# Tuning a minibinder against a bacterial molybdenum cofactor biosynthesis protein

The target, a bacterial molybdenum cofactor biosynthesis protein: MNTLEIEWRHLEKDGSTCIRCTDTGQALNEVVAKLAEECRPHGWEIKYKETKLTEEDITESNMILFNGVPIESVIPEAKASESHCESCCEITGEPTTSCRTLEIKDQLYEGIPASIVREAICELAQCCK

The starting design, a 65-residue minibinder: QFHFFDEELEQEIYRLAEGFDEEERRKLMKELFKHPKHFKNKKQLINFVKIYVIIYRRRRRRRKQ

Predicted complex (target, then binder):
């Protein structure tokens, strides 16, 4: 039995997080709930944890890790990027806060959609045929 | 490096990376040491290597096509 530990790292302050993190968290909860039972017969157990970050670690916010491997290393032609994050500015109090985005080819994703999270898990655990 | 890194762990890494040439092994080790704060023990490091090898072999297969 192999373990796929999915870690979502996100900024949180006083119980609040940014819009792109909220969207990513919802996508993760949906996909993990659906795939946990589908992957087990293929010899993969899915575990999921959230890591709440402070402002000091904002460059790691909205990061998804698979056994420590970032999602952009799993998805073909993906890379990490940054964009201005207004809701993050409200949390940090800094007017020029940028947060992580995921770029696939020329498509930019601020909140990581469920379809991309599913693709990453299927690539690794080979459970979505 | 990591305090838990020993010969037994290194042998297991090479077993998981069966078929890697010397350059490929160097790249794997370089990637491991980029992330020292992400590995608390041997288990976490081994789990990383398993995923790295899966991704690497898949990308290598795609380039040959």

The binder starts with its third helix against a largely hydrophobic site that includes target Trp44, Val69, Val74 and Leu124. Target Asn67, Ser73 and Glu123 supply polar contacts.

Every structure and binding outcome here is inferred by computation, not observed in an experiment. Each step mutates the running best, initially the starting design, and mutations carry forward only when the variant improves on it.

## Step 1

After I54L and R62I, is the design a worse binder than the running best?

Result: Yes, it is predicted to bind worse. Binder Ile54 originally rests against target Trp44, while binder Arg62 forms a salt bridge with target Glu123. The variant cannot be placed reliably, but losing that charge pair is a plausible cost.

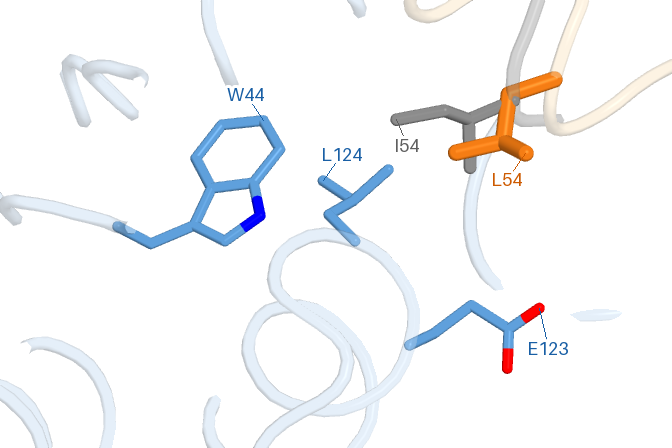
I54L, with the old side chain in gray, the new one in orange, and target Trp44, Glu123 and Leu124 in blue. Here and below, any dashes link polar atoms that lie close in one sampled model; the discussion ignores those that don't recur across predictions.

## Step 2

What do N47L, K50N and I51K do to affinity?

Result: They sharply reduce predicted affinity, leaving no dependable pose. Beforehand, binder Asn47 hydrogen-bonds through its backbone to target Asn67, Lys50 grazes target Asn2, and Ile51 nestles among target Leu4, Trp44, Asn67, Val69 and Leu124. Burying lysine's charge in that mostly nonpolar patch is probably expensive.

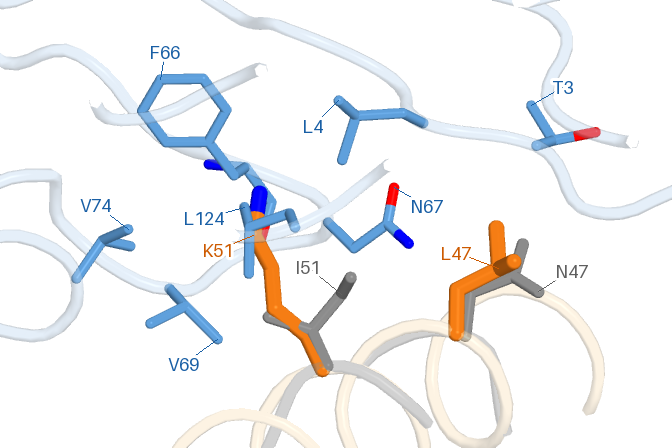
I51K and N47L, overlaid on the earlier pose, near target Leu4, Asn67, Val69 and Leu124.

## Step 3

Assume N47V, F48Y and I55V are introduced. Is binding predicted to drop?

Result: Yes, it is predicted to drop. In the running best, binder Phe48 lies over target Gly68 and Val69, and Ile55 meets target Val74 and Leu124. The new arrangement is uncertain, so disturbed packing there cannot be separated from the change at binder Asn47.

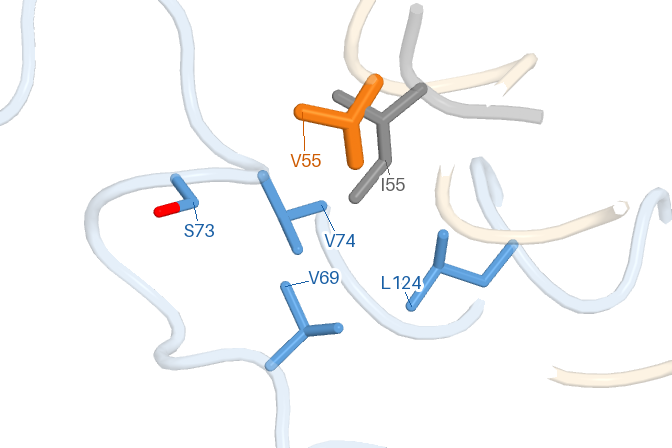
I55V beside target Val69, Val74 and Leu124.

## Step 4

True or false: the variant with I51F and R59Q would outperform the running best.

Result: False, it is expected to underperform. No clear pose emerges. Phenylalanine may crowd the patch that holds binder Ile51, and the shorter glutamine may miss the hydrogen bond from binder Arg59 to the backbone of target Ser73.

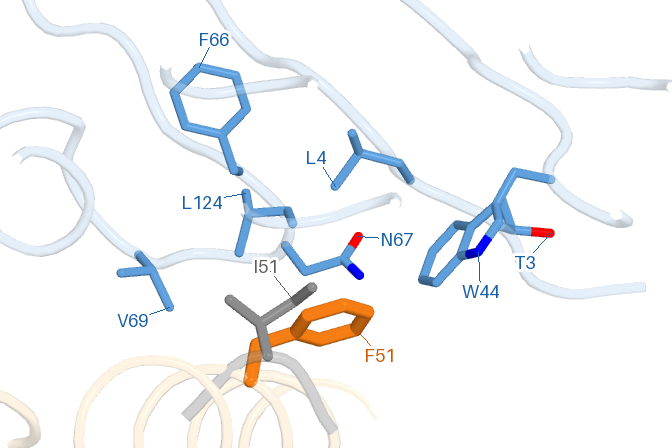
I51F among target Trp44, Phe66, Val69 and Leu124.

## Step 5

With K50D, I55T and R58H, does the design bind worse than the running best?

Result: Yes, it is predicted to bind far worse. Binder Arg58 holds target Glu123 through a salt bridge and a hydrogen bond to its backbone, which a short, mostly neutral histidine is unlikely to match. Threonine also brings polarity to a hydrophobic contact, although the variant's actual contacts are unresolved.

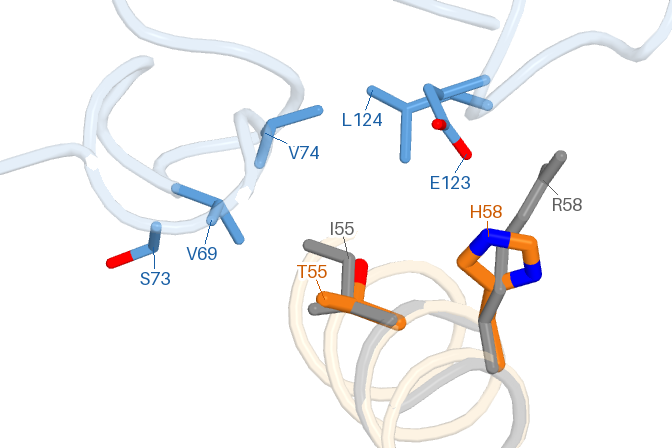
I55T and R58H, superimposed on the earlier pose, with target Val74, Glu123 and Leu124.

## Step 6

How do I51L and R62M affect affinity?

Result: They lower predicted affinity, and the binder's placement becomes uncertain. Leucine is as hydrophobic as binder Ile51 but branches differently, so it may fit less well. Methionine cannot reproduce the salt bridge from binder Arg62 to target Glu123.

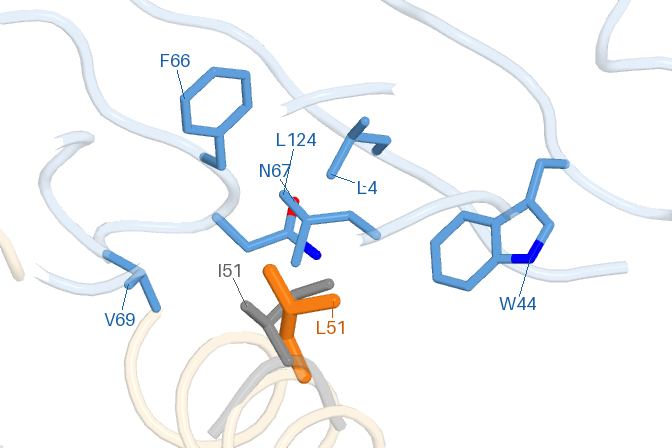
I51L facing target Leu4, Trp44, Val69 and Leu124.

## Step 7

Suppose F48M, I51K and I55M are made. Is binding expected to fall?

Result: Yes, it is expected to fall steeply. The binder side chains covering target Gly68, Val69, Val74 and Leu124 change together, and no trustworthy pose remains. As in step 2, a buried lysine is a likely contributor.

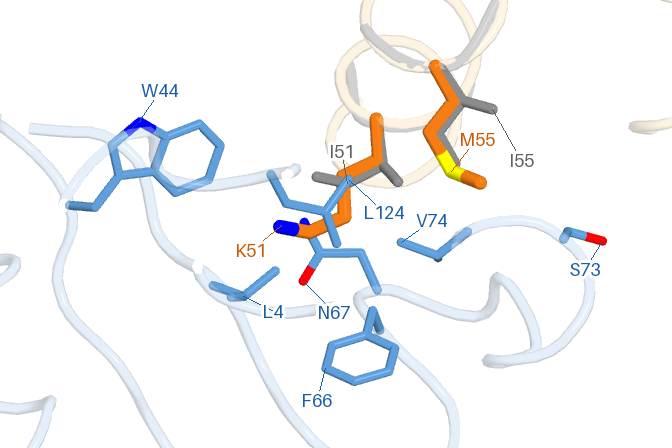
I51K and I55M, laid over the earlier pose, near target Trp44, Val74 and Leu124.

## Step 8

True or false: the variant with I13V and A55 in place of Ile55, written I55A, would outperform the running best.

Result: True, it is predicted to bind better and becomes the running best. Binder Ala55 keeps contact with target Val74 but gives up Leu124, while binder Ile51 gains target Phe66. A smaller side chain may let the helix settle differently. Binder position 13, in the first helix, has no lasting target contact either way, though an indirect effect is possible.

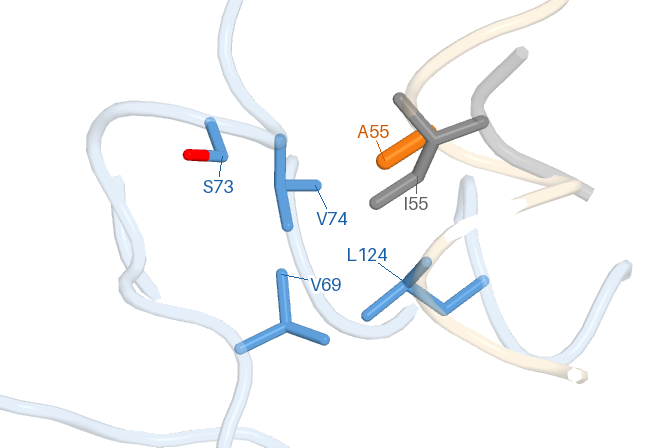
I55A next to target Val69, Val74 and Leu124.

## Step 9

Do F48Y and I51F make a worse binder than the running best?

Result: Yes, a far worse one in the prediction, with no reliable pose. Binder Ile51 is closely surrounded, now by target Phe66 as well, so a ring may not fit. Tyrosine's hydroxyl may also be unwelcome beside target Gly68 and Val69.

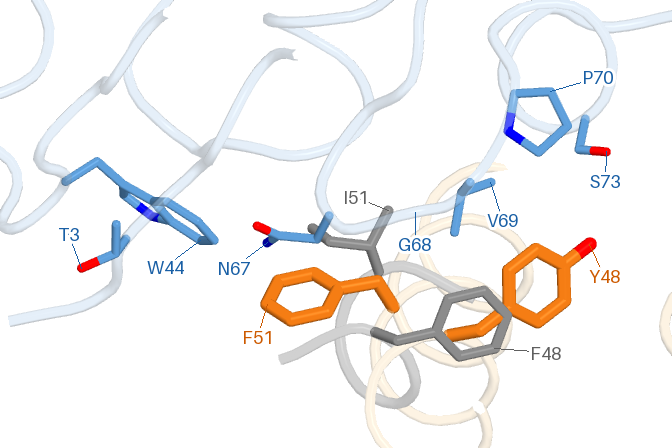
I51F and F48Y with target Trp44, Asn67, Gly68 and Val69.

## Step 10

What happens to affinity with F48Y, A55M and R62F?

Result: Computed affinity falls greatly. In the running best, binder Phe48 covers target Gly68 and Val69, Ala55 touches target Val74, and Arg62 leans on target Pro76. Added bulk at 48 and 55 could lift the helix away, but the new contacts cannot be established.

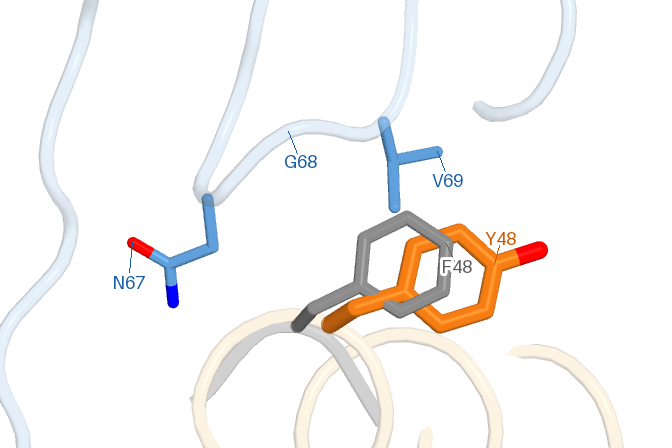
F48Y against target Asn67, Gly68 and Val69.

## Step 11

If I51T and R58K are introduced, is binding predicted to drop?

Result: No, it is predicted to rise, and both mutations carry forward. Binder Thr51 loses target Leu4 and Trp44, keeps Phe66, Asn67, Val69 and Leu124, and adds a hydrogen bond to Asn67. A small, branched side chain with a hydroxyl seems to suit this partly polar spot. Binder Lys58 retains the salt bridge to target Glu123 and also bonds to its backbone. The gain comes despite lost hydrogen bonds from binder Asn47 and Lys50.

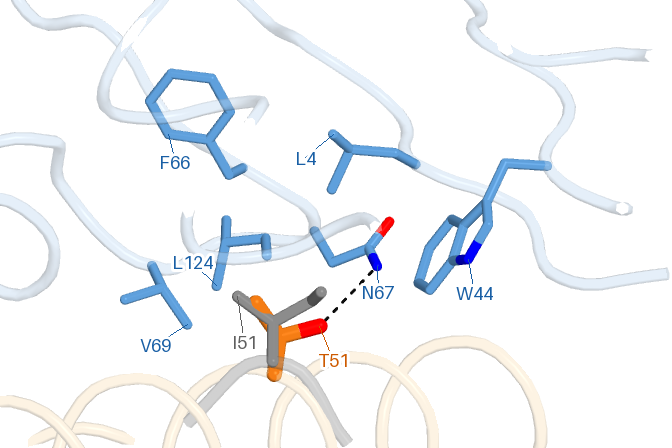
I51T among target Phe66, Asn67, Val69 and Leu124.

## Step 12

True or false: a design with H38Y, N47L and Y52M would beat the running best.

Result: False, it is predicted to bind worse. Unlike histidine, Tyr38 reaches from a binder loop to target Arg9 and Leu65 and hydrogen-bonds to Glu60. Binder Leu47 still touches target Asn67, and Met52 rests on target Val69, which tyrosine only brushes. Binder Ala55 loses target Val74, but otherwise the contacts do not explain the decline.

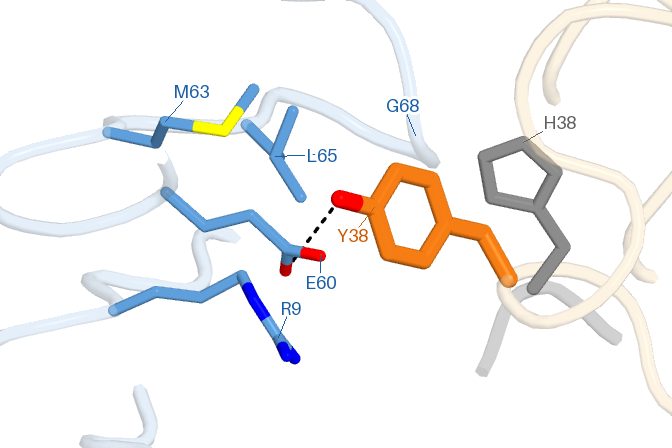
H38Y near target Arg9, Glu60 and Leu65.

## Step 13

After F48V, I54W and R62V, is binding worse than for the running best?

Result: Yes, modelled binding is much worse, with no settled pose. The valines may forfeit binder Phe48's coverage of target Asn67, Gly68 and Val69, and cannot supply Arg62's salt bridge. Tryptophan may be too large where binder Ile54 now meets target Leu124.

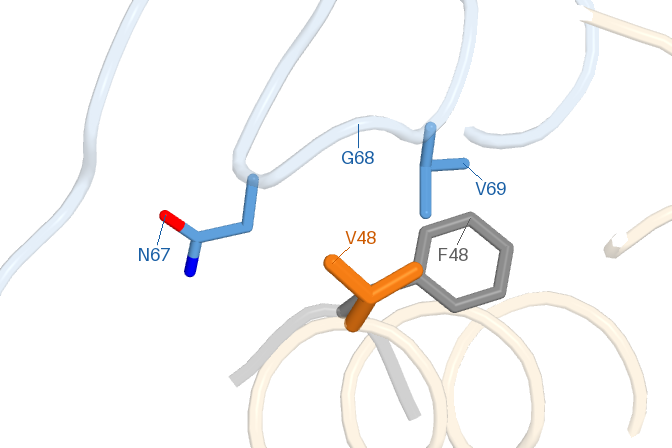
F48V beside target Asn67, Gly68 and Val69.

## Step 14

What do K58R and R59S do to affinity?

Result: They leave predicted affinity about the same, so the running best stays. Binder Arg58 preserves the salt bridge and backbone hydrogen bond with target Glu123. Binder Ser59 drops arginine's contacts with target Glu72 and Ser73, suggesting that these contribute little.

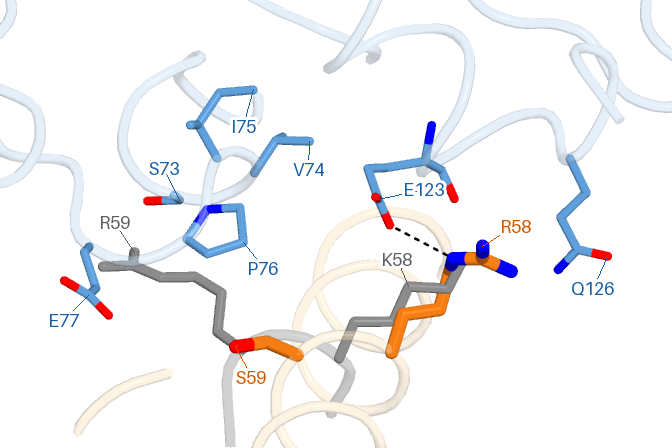
K58R and R59S with target Ser73, Pro76 and Glu123.

## Step 15

Assume Q44H and T51L are made. Is binding expected to weaken?

Result: Yes, it is expected to weaken greatly, and the pose is unresolved. Binder Gln44 only skims target Glu5, whereas Thr51 is central. Leucine is therefore the likelier culprit, being larger and lacking the hydroxyl to bond with target Asn67.

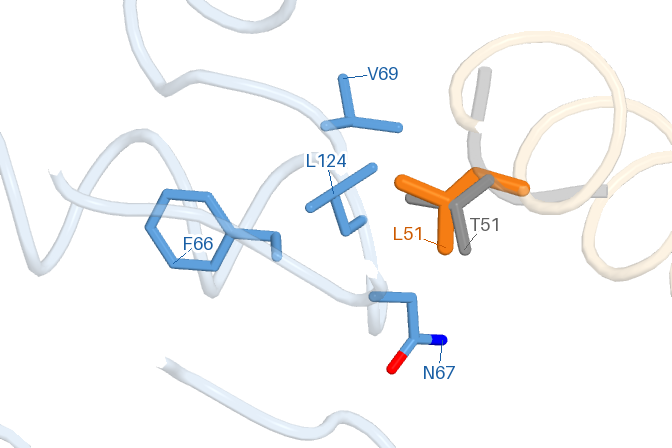
T51L facing target Phe66, Asn67, Val69 and Leu124.

## Step 16

True or false: the variant with K37W, F48L and R59T would outdo the running best.

Result: False, it is predicted to fall far short. Removing binder Lys37 should ease repulsion from target Arg9, yet no convincing pose results. Since position 59 tolerates serine in step 14, suspicion falls more on the bulky tryptophan or the loss of binder Phe48's ring.

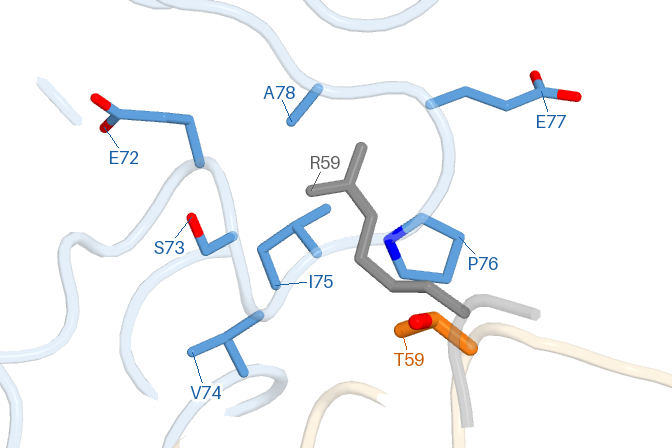
R59T near target Glu72, Ser73 and Pro76.

## Step 17

With K58R and R59K, is the design a poorer binder than the running best?

Result: No, it is predicted to bind about the same and is not kept. Binder Arg58 maintains the hold on target Glu123. Binder Lys59 spreads along target Ser73 to Pro76 and bonds to the backbones of Glu72, Ser73 and Ile75, but these broader contacts bring no evident benefit.

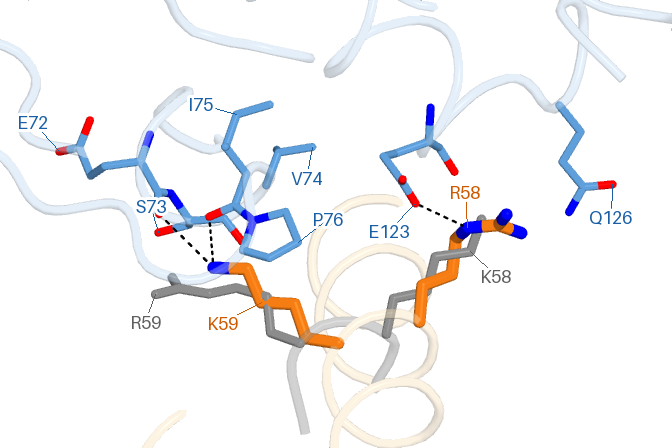
R59K and K58R alongside target Glu72, Ser73, Ile75 and Glu123.

## Step 18

How do F5M, H38Y and K43R change affinity?

Result: They raise predicted affinity, and all carry forward. Binder Tyr38 again meets target Arg9 and Leu65 and hydrogen-bonds to Glu60, which binder His35 now touches too. Binder positions 5 and 43 make no persistent contact before or after, so tyrosine's ring and hydroxyl offer the likeliest explanation, though their effect is not isolated.

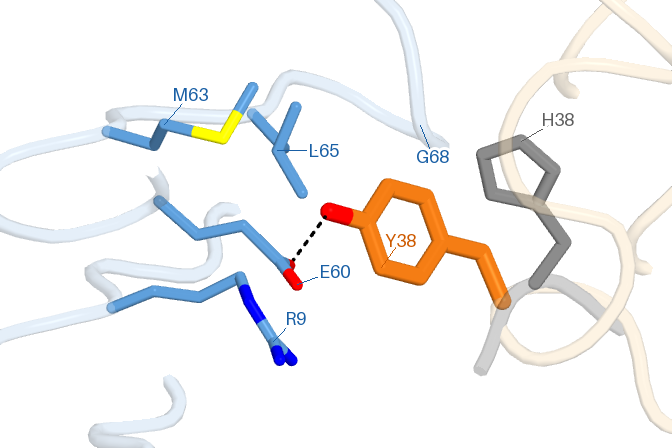
H38Y with target Arg9, Glu60, Met63 and Leu65.

## Step 19

Suppose F20L, Y52M and A55I are introduced. Is binding predicted to drop?

Result: No, it is predicted to rise, giving a new running best. Binder Met52 settles onto target Val69, and Ile55 reaches target Leu124 as well as Val74. Binder position 20 stays out of the interface. Binder Glu31 gains target Pro70, and Tyr38 gains target Met63. These additions may outweigh the packing lost by binder Thr51 and Arg59.

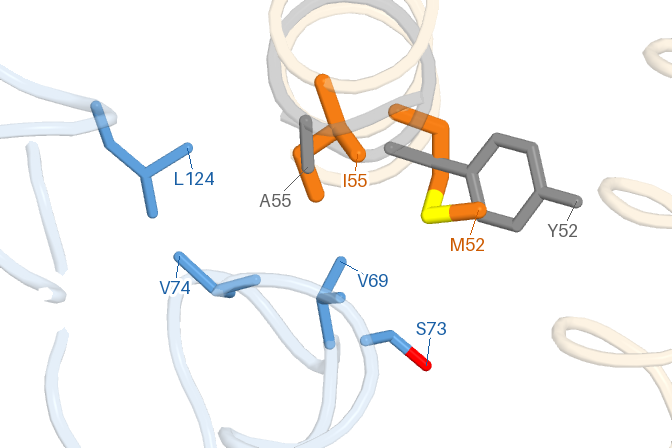
A55I and Y52M against target Val69, Val74 and Leu124.

## What the target wants

The best design overall comes from step 19 and is predicted to bind far better than the start, with a confidently modelled interface. It carries F5M, I13V, F20L, H38Y, K43R, I51T, Y52M and R58K, with position 55 back at isoleucine.

Its sequence: QFHFMDEELEQEVYRLAEGLDEEERRKLMKELFKHPKYFKNKRQLINFVKTMVIIYRKRRRRRKQ

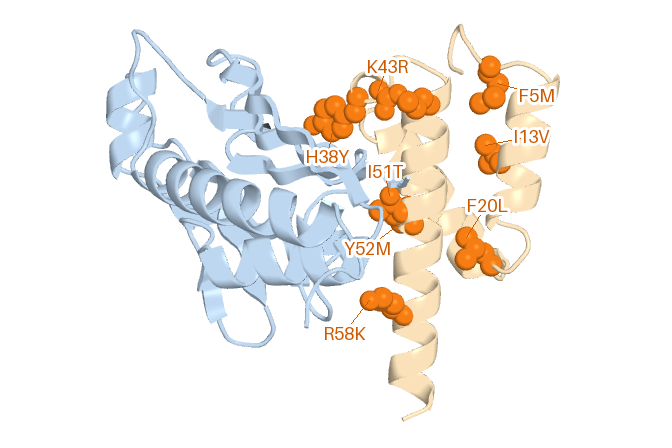
The final complex, with the target in pale blue, the binder in pale orange, and side chains that differ from the start as orange spheres.

Because mutations always come in groups, individual preferences are inferences. The predictions favor a closely fitting third helix, with binder Phe48 over target Gly68 and Val69, Met52 on target Val69, and Ile54 on target Leu124. At binder position 51 they favor threonine, which both packs and hydrogen-bonds to target Asn67. At 55, alanine and isoleucine each feature in an improvement, so the preferred size may depend on neighboring residues.

Around that core, the predictions favor lysine or arginine at binder 58 and arginine at 62, facing target Glu123, plus Tyr38 reaching target Arg9, Glu60, Met63 and Leu65. Binder position 59 appears tolerant.

They disfavor variants with lysine, leucine or phenylalanine at binder 51, or methionine, threonine or valine at 55, and every tested variant that replaces binder Asn47, Phe48, Ile54 or Arg62.